A nanobody against the tellurium resistance protein TerW

The target was the tellurium resistance protein TerW, with this sequence: MLLSPKQFRNFKLTLLLSHGKPVSKARIIRELNCSEPTLTRALRELRDLYCADIRFSKIGITYQLVDKGMLTKKDVKRIEELLAQHLSLKAEEATSHVFLDKEKKKPVSLSLRMSVIRKIDGLSHRLETTRSEIVEMVVDRFIEMLLKETLNSESPKQKMP

The starting nanobody, numbered sequentially rather than by an antibody scheme, was: QVQLVESGGGLVQAGGTLKLSCAASGSTSGISGMAWYRQAPGKQRELVASINSEGKINYADSVKGRFTISKDNAENTLYLRMNSLKPEDTAVYYCKALLLSDDSGVSYWGQGTQVTVSS

The two are predicted to dock like this:
């Protein structure tokens, strides 16, 4: 399963800190490829999520997970698995993109009912992804069903008035 | 999806005791930890106590020795026994559950229960 960028960053930050030793701010920023404001936000999110005590040291310019709060060893192992799955899927996607260079994205303009747009936006927000990804996901999952329905039924005949 | 319902709040005299309950329902098998928070008027929500599925318990310094967190796994119910209550403990108390096993890293919150400690 692919993680959203925020999920990936926060899980990776969790692993960097999970051993309980000081980790330099510079290393964290490099590993996460993020800005300092983004790191500050991510640290706040981890403190809140796990009820964890993550302390900053001015002397070493380091962060240290001094109390894991609710974070368990099982959770850390699960996060390792999720990150490995994410990276494997990203590598597979990148390889597929290189070999199938002809599957380029094109912008498309569509006029949709507002009720449909709200459904797309709702799922896009929940999954932290784009409208385009939601549309592709829905098409990929349901187009086969619609094709079978069309092939198994005759086209409706309109009666002439 | 997990629903949390708090109960047991009320009005009590300083020095008194209350026991809060938080009943968890829904897809509860994946809960890795639960916690009590509180929020007094005009203040930020603060952690009171937490317990994880490995049995690790943490308390805020302001409640150590007075409050006891516990969980009944058979009933999926989190408890907070509050002894030696002080007016400073007056707040809305919220239950929180952490779910990491479903790949979302999601927190669920209850609606809160009011605790009022009169001097």
């Amino acid at each position: 399963m692919l993680l959203s960028p925020k999920q990936f960053r926060n899980f990776k930050l969790t692993l960097l800190l999970s051993h309980g030793k000081p980790v330099s701010k510079a290393r964290i920023i490099r590993e996460l490829n993020c800005s300092e404001p983004t790191l500050t936000r991510a640290l706040r999110e981890l403190r809140d999520l796990y009820c964890a005590d993550i302390r900053f040291s001015k002397i070493g310019i380091t962060y240290q997970l001094v109390d894991k709060g609710m974070l368990t060893k099982k959770d850390v192992k699960r996060i390792e698995e999720l990150l490995a799955q994410h990276l494997s899927l990203k590598a597979e996607e990148a390889t597929s993109h290189v070999f199938l260079d002809k599957e380029k994205k094109k912008p498309v303009s569509l006029s949709l009912r507002m009720s449909v747009i709200r459904k797309i936006d709702g799922l896009s927000h929940r999954l932290e992804t784009t409208r385009s990804e939601i549309v592709e996901m829905v098409v990929d999952r349901f187009i086969e069903m619609l094709l079978k329905e069309t092939l198994n039924s005759e086209s409706p005949k309109q009666k002439m008035p | 999806q997990v629903q949390l319902v708090e109960s047991g709040g009320g009005l009590v005299q300083a020095g008194g005791t209350l026991k809060l309950s938080c009943a968890a329902s829904g897809s509860t098998s994946g809960i890795s930890g639960m916690a009590w928070y509180r929020q007094a008027p005009g203040k930020q929500r603060e952690l009171v106590a937490s317990i994880n599925s490995e049995g690790k318990i943490n308390y805020a310094d302001s409640v150590k020795g007075r409050f006891t967190i516990s969980k009944d796994n058979a009933e999926n119910t989190l408890y907070l026994r509050m002894n030696s209550l002080k007016p400073e403990d007056t707040a809305v108390y919220y239950c929180k559950a952490l779910l990491l096993s479903d790949d979302s890293g999601v927190s669920y919150w209850g609606q809160g229960t009011q605790v009022t400690v009169s001097s």

All structures and outcomes here came from computation, not from experiment.

The first mutant changed Gly105 to Trp in the binder's CDR3, where the glycine had only grazed target Leu49. It was predicted to bind better and became the current lead. The indole lay against target Phe11, Leu49, Tyr50, Leu71, Asp75 and Ile79 and hydrogen-bonded to Tyr50. It probably filled a largely hydrophobic hollow that glycine had left empty.

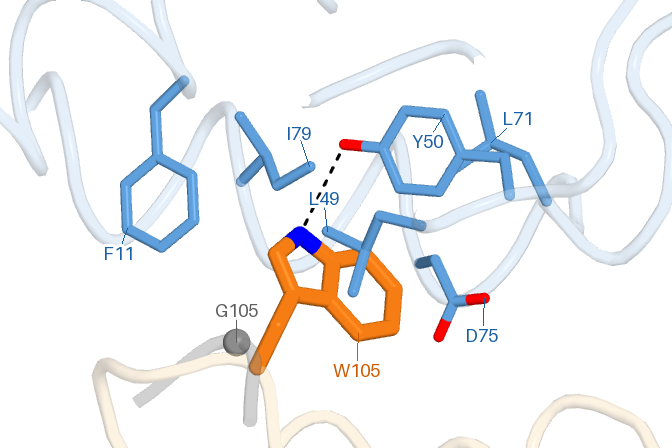
Gly105 to Trp, with the old residue in gray, the new one in orange, and target Phe11, Leu49, Tyr50, Leu71, Asp75 and Ile79 in blue. Here and below, any dashes link polar atoms that lie close in one sampled model; the discussion ignores those that don't recur across predictions.

Next came Glu54 to Leu in CDR2. The glutamate had rested on target Thr72 and Lys73 and hydrogen-bonded to the Lys73 backbone. The calculation strongly disfavored this mutant. No reliable pose emerged, but leucine cannot make that hydrogen bond, which may explain the loss.

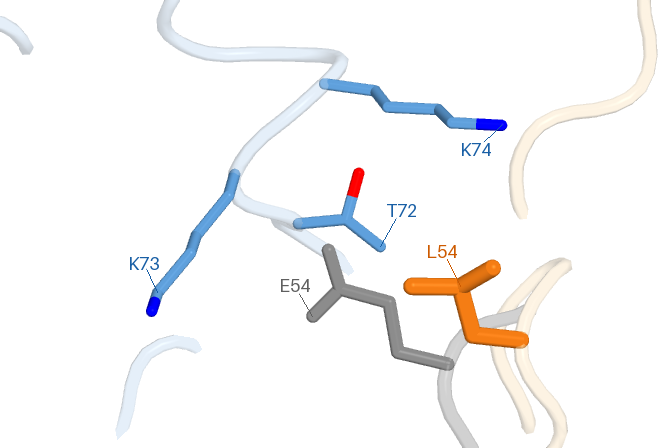
Glu54 to Leu, beside target Thr72, Lys73 and Lys74.

Lys96 to Arg and Leu98 to Arg were made together in CDR3. The lysine had hydrogen-bonded to the backbone of target Asp48 and Leu49 and touched Met70, while the leucine sat against Leu49, Tyr50 and Met70. The pair scored below the current lead. Arg96 kept only the Asp48 bond, and Arg98 gave up Tyr50 while gaining a hydrogen bond to the Met70 backbone and a salt bridge to target Asp75. Placing a charge among hydrophobic residues may have cost more than those bonds returned, though this mutant alone could not separate the substitutions.

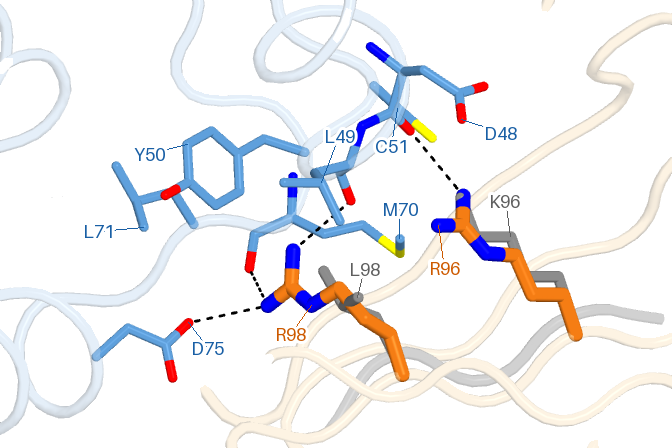
Lys96 to Arg and Leu98 to Arg, among target residues including Asp48, Leu49, Tyr50, Met70 and Asp75.

In CDR1, Ser32 to Arg replaced a serine that hydrogen-bonded to target Asp75. The modelled interaction got much weaker. Arginine formed a salt bridge with Asp75, but binder Glu54 lost its hold on target Lys73, and binder Leu100 left target Phe11. Making room for the long side chain seemingly disturbed the other loops.

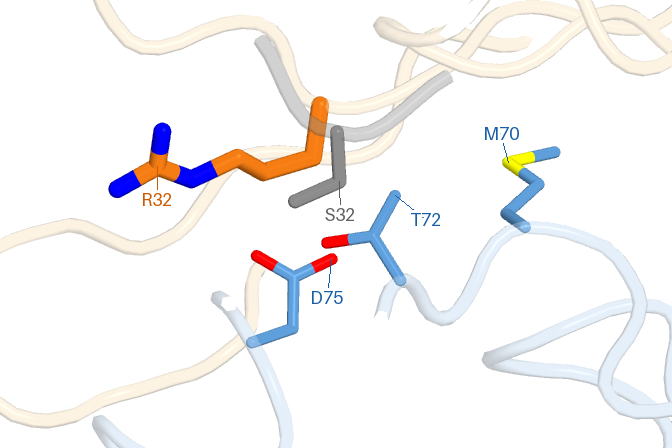
Ser32 to Arg, with target Met70, Thr72 and Asp75.

Ile51 to Tyr in CDR2 was combined with Leu99 to Lys in CDR3. Neither original residue had any consistent contact with the target. This mutant was favored by the calculation, and both substitutions joined Trp105 in the current lead. Tyr51 just brushed target Met70 and Lys99 had no regular partner, so the contacts explained neither the gain nor which substitution produced it.

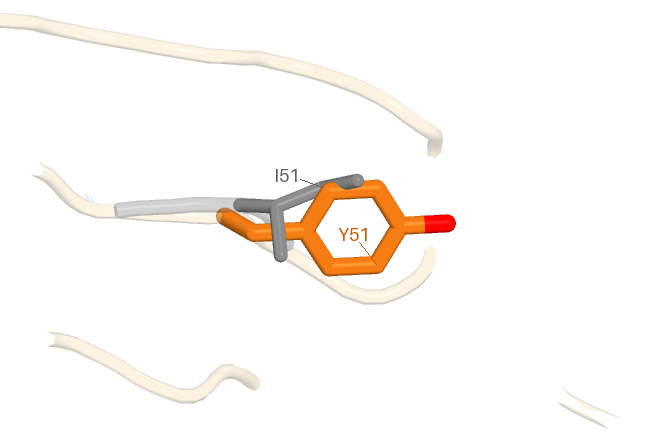
Ile51 to Tyr, with no target residue near enough to draw.

Asn58 to Asp altered a CDR2 residue that hydrogen-bonded to target Asp67. Predicted binding was about the same, and the asparagine stayed. The aspartate put a negative charge close to Asp67, which would ordinarily be unfavorable. Perhaps binder Lys56, also paired with Asp67, softened the repulsion.

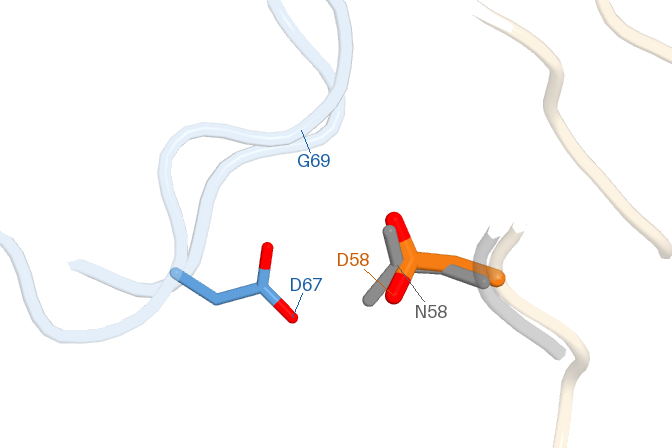
Asn58 to Asp, near target Asp67 and Gly69.

One position earlier, Ile57 to Thr changed a residue with no lasting target contact. The mutant scored level with the current lead and was not kept. Threonine did not engage the target either, so this side chain probably mattered little to the interface.

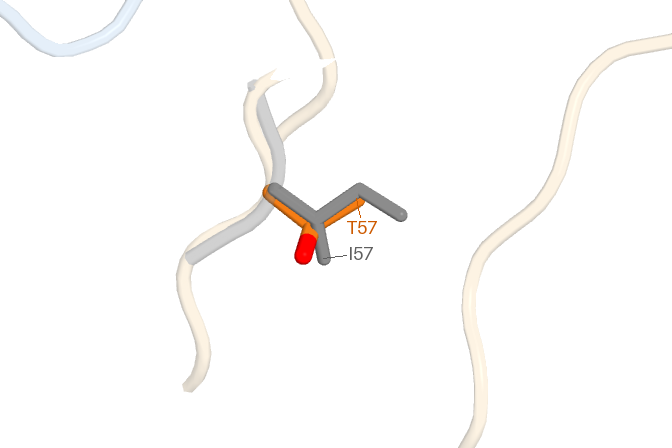
Ile57 to Thr, with no target residue within drawing range.

Ser32 to Phe put an aromatic ring in place of the hydroxyl that bonded to target Asp75. By the model, this mutant was far less likely to bind. The ring lay against Asp75 without a hydrogen bond, while binder Lys96 lost touch with target Met70 and binder Leu100 with target Phe11. As with arginine, bulk was the likely problem.

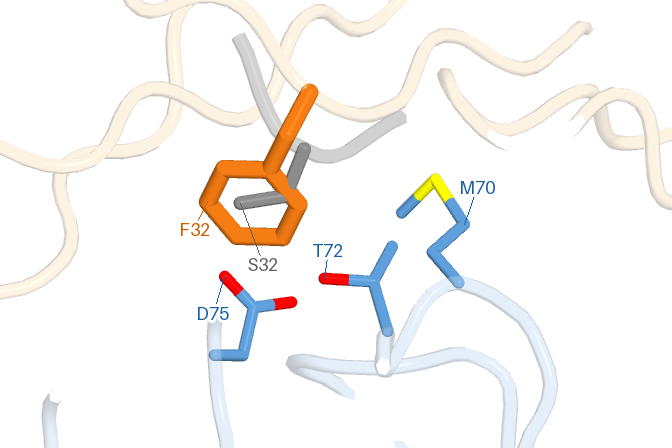
Ser32 to Phe, with target Met70, Thr72 and Asp75.

Gly33 to Asn in CDR1 came with Asp102 to Asn in CDR3. The glycine had lightly touched target Met70, and the aspartate's backbone had hydrogen-bonded to target Arg78. The mutant was predicted to bind much worse and could not be placed on the target with confidence. A backbone bond need not depend on its side chain, so crowding at position 33 was a plausible cause, but neither substitution was tested alone.

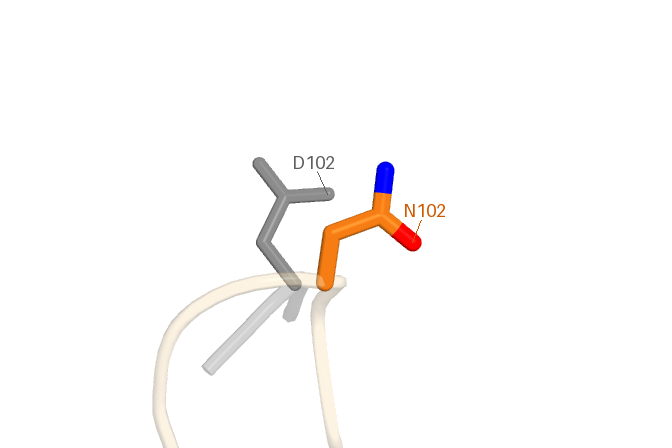
Asp102 to Asn, with no target residue close enough to show.

Lys56 to Arg exchanged one basic residue for another at the CDR2 salt bridge to target Asp67. The calculation showed no real preference, and lysine remained. Arginine preserved the bridge and added a contact with target Gly69, suggesting that either positive side chain could serve.

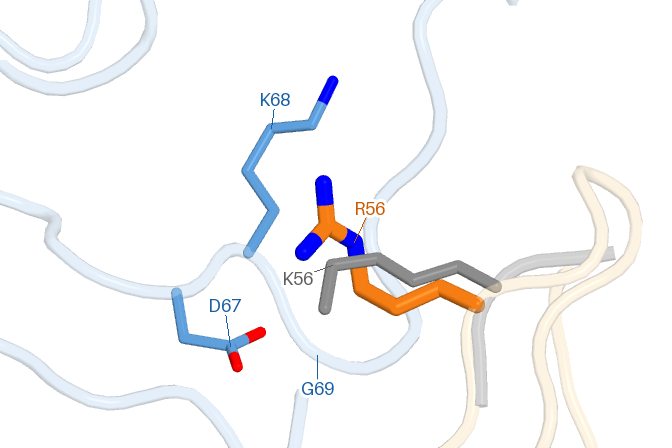
Lys56 to Arg, beside target Asp67, Lys68 and Gly69.

Ser104 to Thr added a methyl group to a CDR3 residue that hydrogen-bonded to target Gln7. The modelled interaction was essentially unchanged, and the substitution was set aside. Threonine made the same bond, and its methyl apparently neither helped nor obstructed.

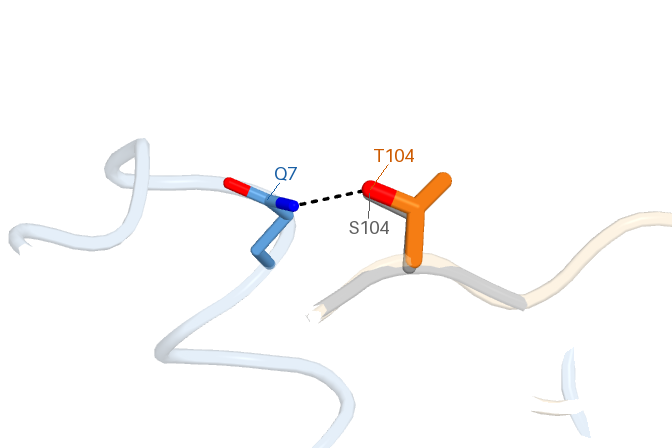
Ser104 to Thr, with target Gln7.

Back in CDR2, Asn52 to Asp changed a residue that lay against target Met70 and Thr72 and hydrogen-bonded to the Gly69 backbone. It scored far below the current lead. Aspartate retained the packing but lost that bond. Farther away, binder Asp102 lost its bond to target Arg78, and binder Asp103 picked up target Leu3. The site probably needed the amide, which can donate a hydrogen bond to a backbone carbonyl as a carboxylate cannot.

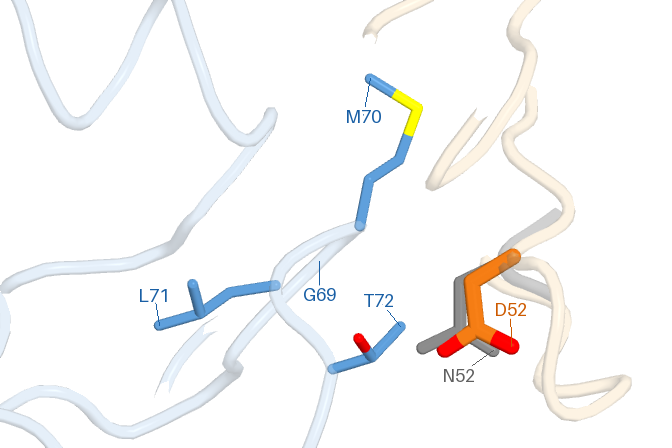
Asn52 to Asp, along target Gly69, Met70, Leu71 and Thr72.

Gly33 to Gln introduced a side chain where the binder had only skimmed target Met70. This was heavily disfavored by the calculation. Glutamine settled against Met70 and bonded to the backbone of target Leu49, and CDR2 gained bonds to the target backbone at Gly69 and Met70. However, binder framework residues Tyr37 and Leu47 came away from target Cys51, and binder Asn58 lost target Asp67. The added volume appeared to shift how the whole nanobody sat.

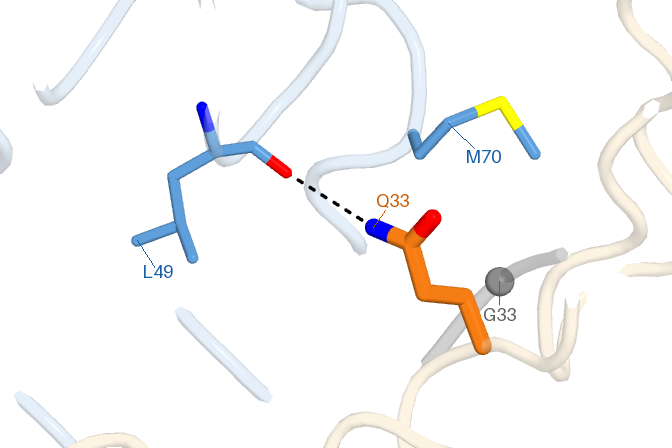
Gly33 to Gln, with target Leu49 and Met70.

Gly33 to Ile was then paired with Glu54 to Gln, changing both the glycine beside target Met70 and the glutamate that held target Thr72 and Lys73. The modelled interaction weakened greatly, and there was no dependable pose to inspect. The result fitted a lack of room at position 33, although losing the charge at 54 could also have contributed.

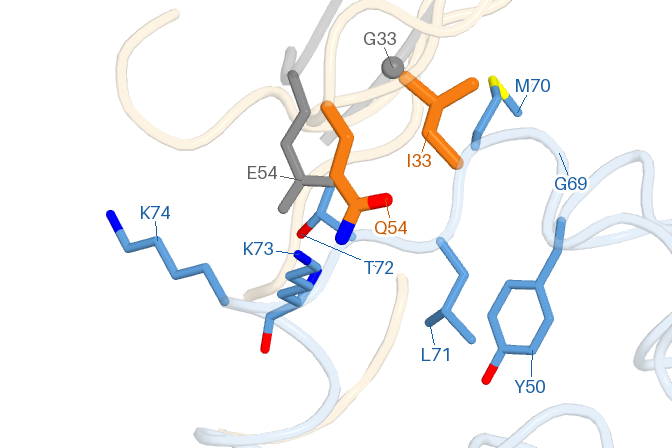
Gly33 to Ile and Glu54 to Gln laid onto the earlier design's pose, with target Tyr50 and Gly69 through Lys74.

Ser32 to Asn offered target Asp75 an amide in place of the serine hydroxyl. The mutant was predicted to bind far worse. Asparagine still hydrogen-bonded to Asp75 and also pressed against it, while binder Lys96 lost contact with target Met70. Those small changes hardly accounted for so large a drop, but together with arginine and phenylalanine the result suggested a tight size limit.

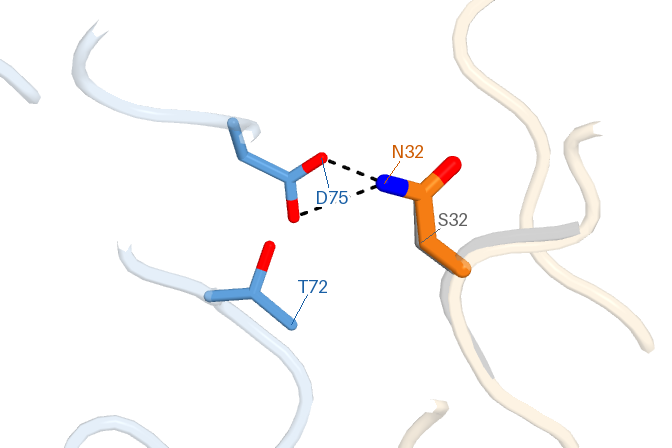
Ser32 to Asn, with the old binder laid onto the new pose beside target Thr72 and Asp75.

Lys96 to Arg was also made on its own, replacing the lysine that touched target Met70 and bonded to the backbone of Asp48 and Leu49. It scored above the current lead and was carried forward. Arginine kept only the Leu49 bond, and binder Tyr37 lost target Cys51, so the contacts did not explain the improvement. The result did point to Leu98 to Arg as the liability in the earlier pair, with the caveat that the current lead had since acquired Tyr51 and Lys99.

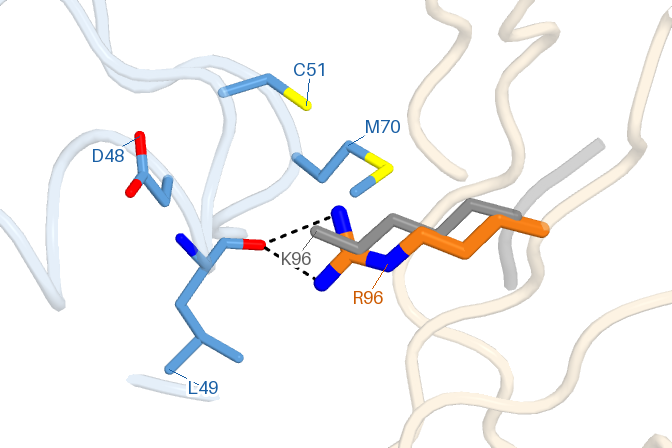
Lys96 to Arg, with target Asp48, Leu49, Cys51 and Met70.

Met34 to Ile and Ala35 to Gly changed adjacent CDR1 residues, each in marginal contact with target Met70. By the model, the mutant was about as likely to bind as the current lead, and it was not adopted. Both new residues stayed at the fringe of Met70, presumably contributing as little as the old ones.

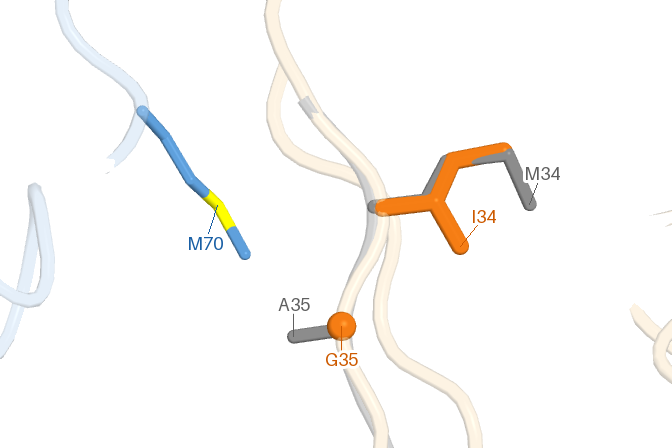
Met34 to Ile and Ala35 to Gly, near target Met70.

The best design overall carried Ile51 to Tyr, Lys96 to Arg, Leu99 to Lys and Gly105 to Trp. It was predicted to bind far better than the starting nanobody, with a confidently modelled interface, and its sequence was: QVQLVESGGGLVQAGGTLKLSCAASGSTSGISGMAWYRQAPGKQRELVASYNSEGKINYADSVKGRFTISKDNAENTLYLRMNSLKPEDTAVYYCRALKLSDDSWVSYWGQGTQVTVSS

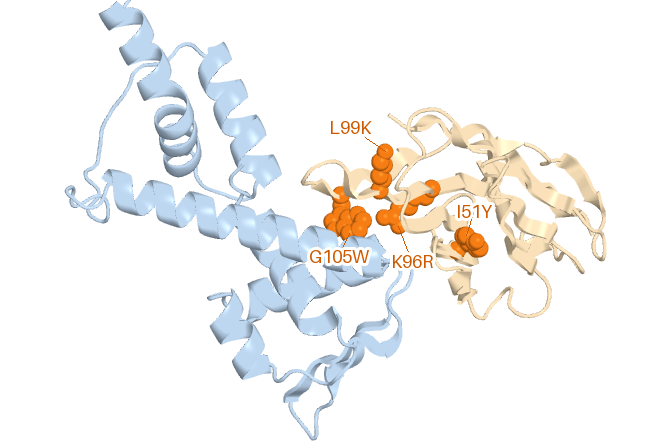
The whole final complex, with the target in pale blue, the binder in pale orange and the side chains that differ from the start as orange spheres.

Against TerW, the predictions favored a binder whose CDR3 covered the hydrophobic surface around target Phe11, Leu49, Tyr50, Met70 and Leu71, with a large aromatic residue at 105 supported by leucines at 98 and 100. Arginine was preferred to lysine at binder position 96, and Tyr51 and Lys99 were favored as a pair, in both cases for unclear reasons.

Around that core, the favored polar contacts ran from binder Ser32 to target Asp75, from binder Asn52 to the target backbone at Gly69, and from binder Glu54 to the backbone at Lys73. Lysine or arginine at binder position 56 suited target Asp67, and positions 34, 35, 57, 58 and 104 tolerated the modest changes tried. The predictions argued against enlarging Ser32 or Gly33, an acid at 52, a hydrophobic residue at 54 and probably a charge at 98, even where the new side chain offered a hydrogen bond or salt bridge of its own.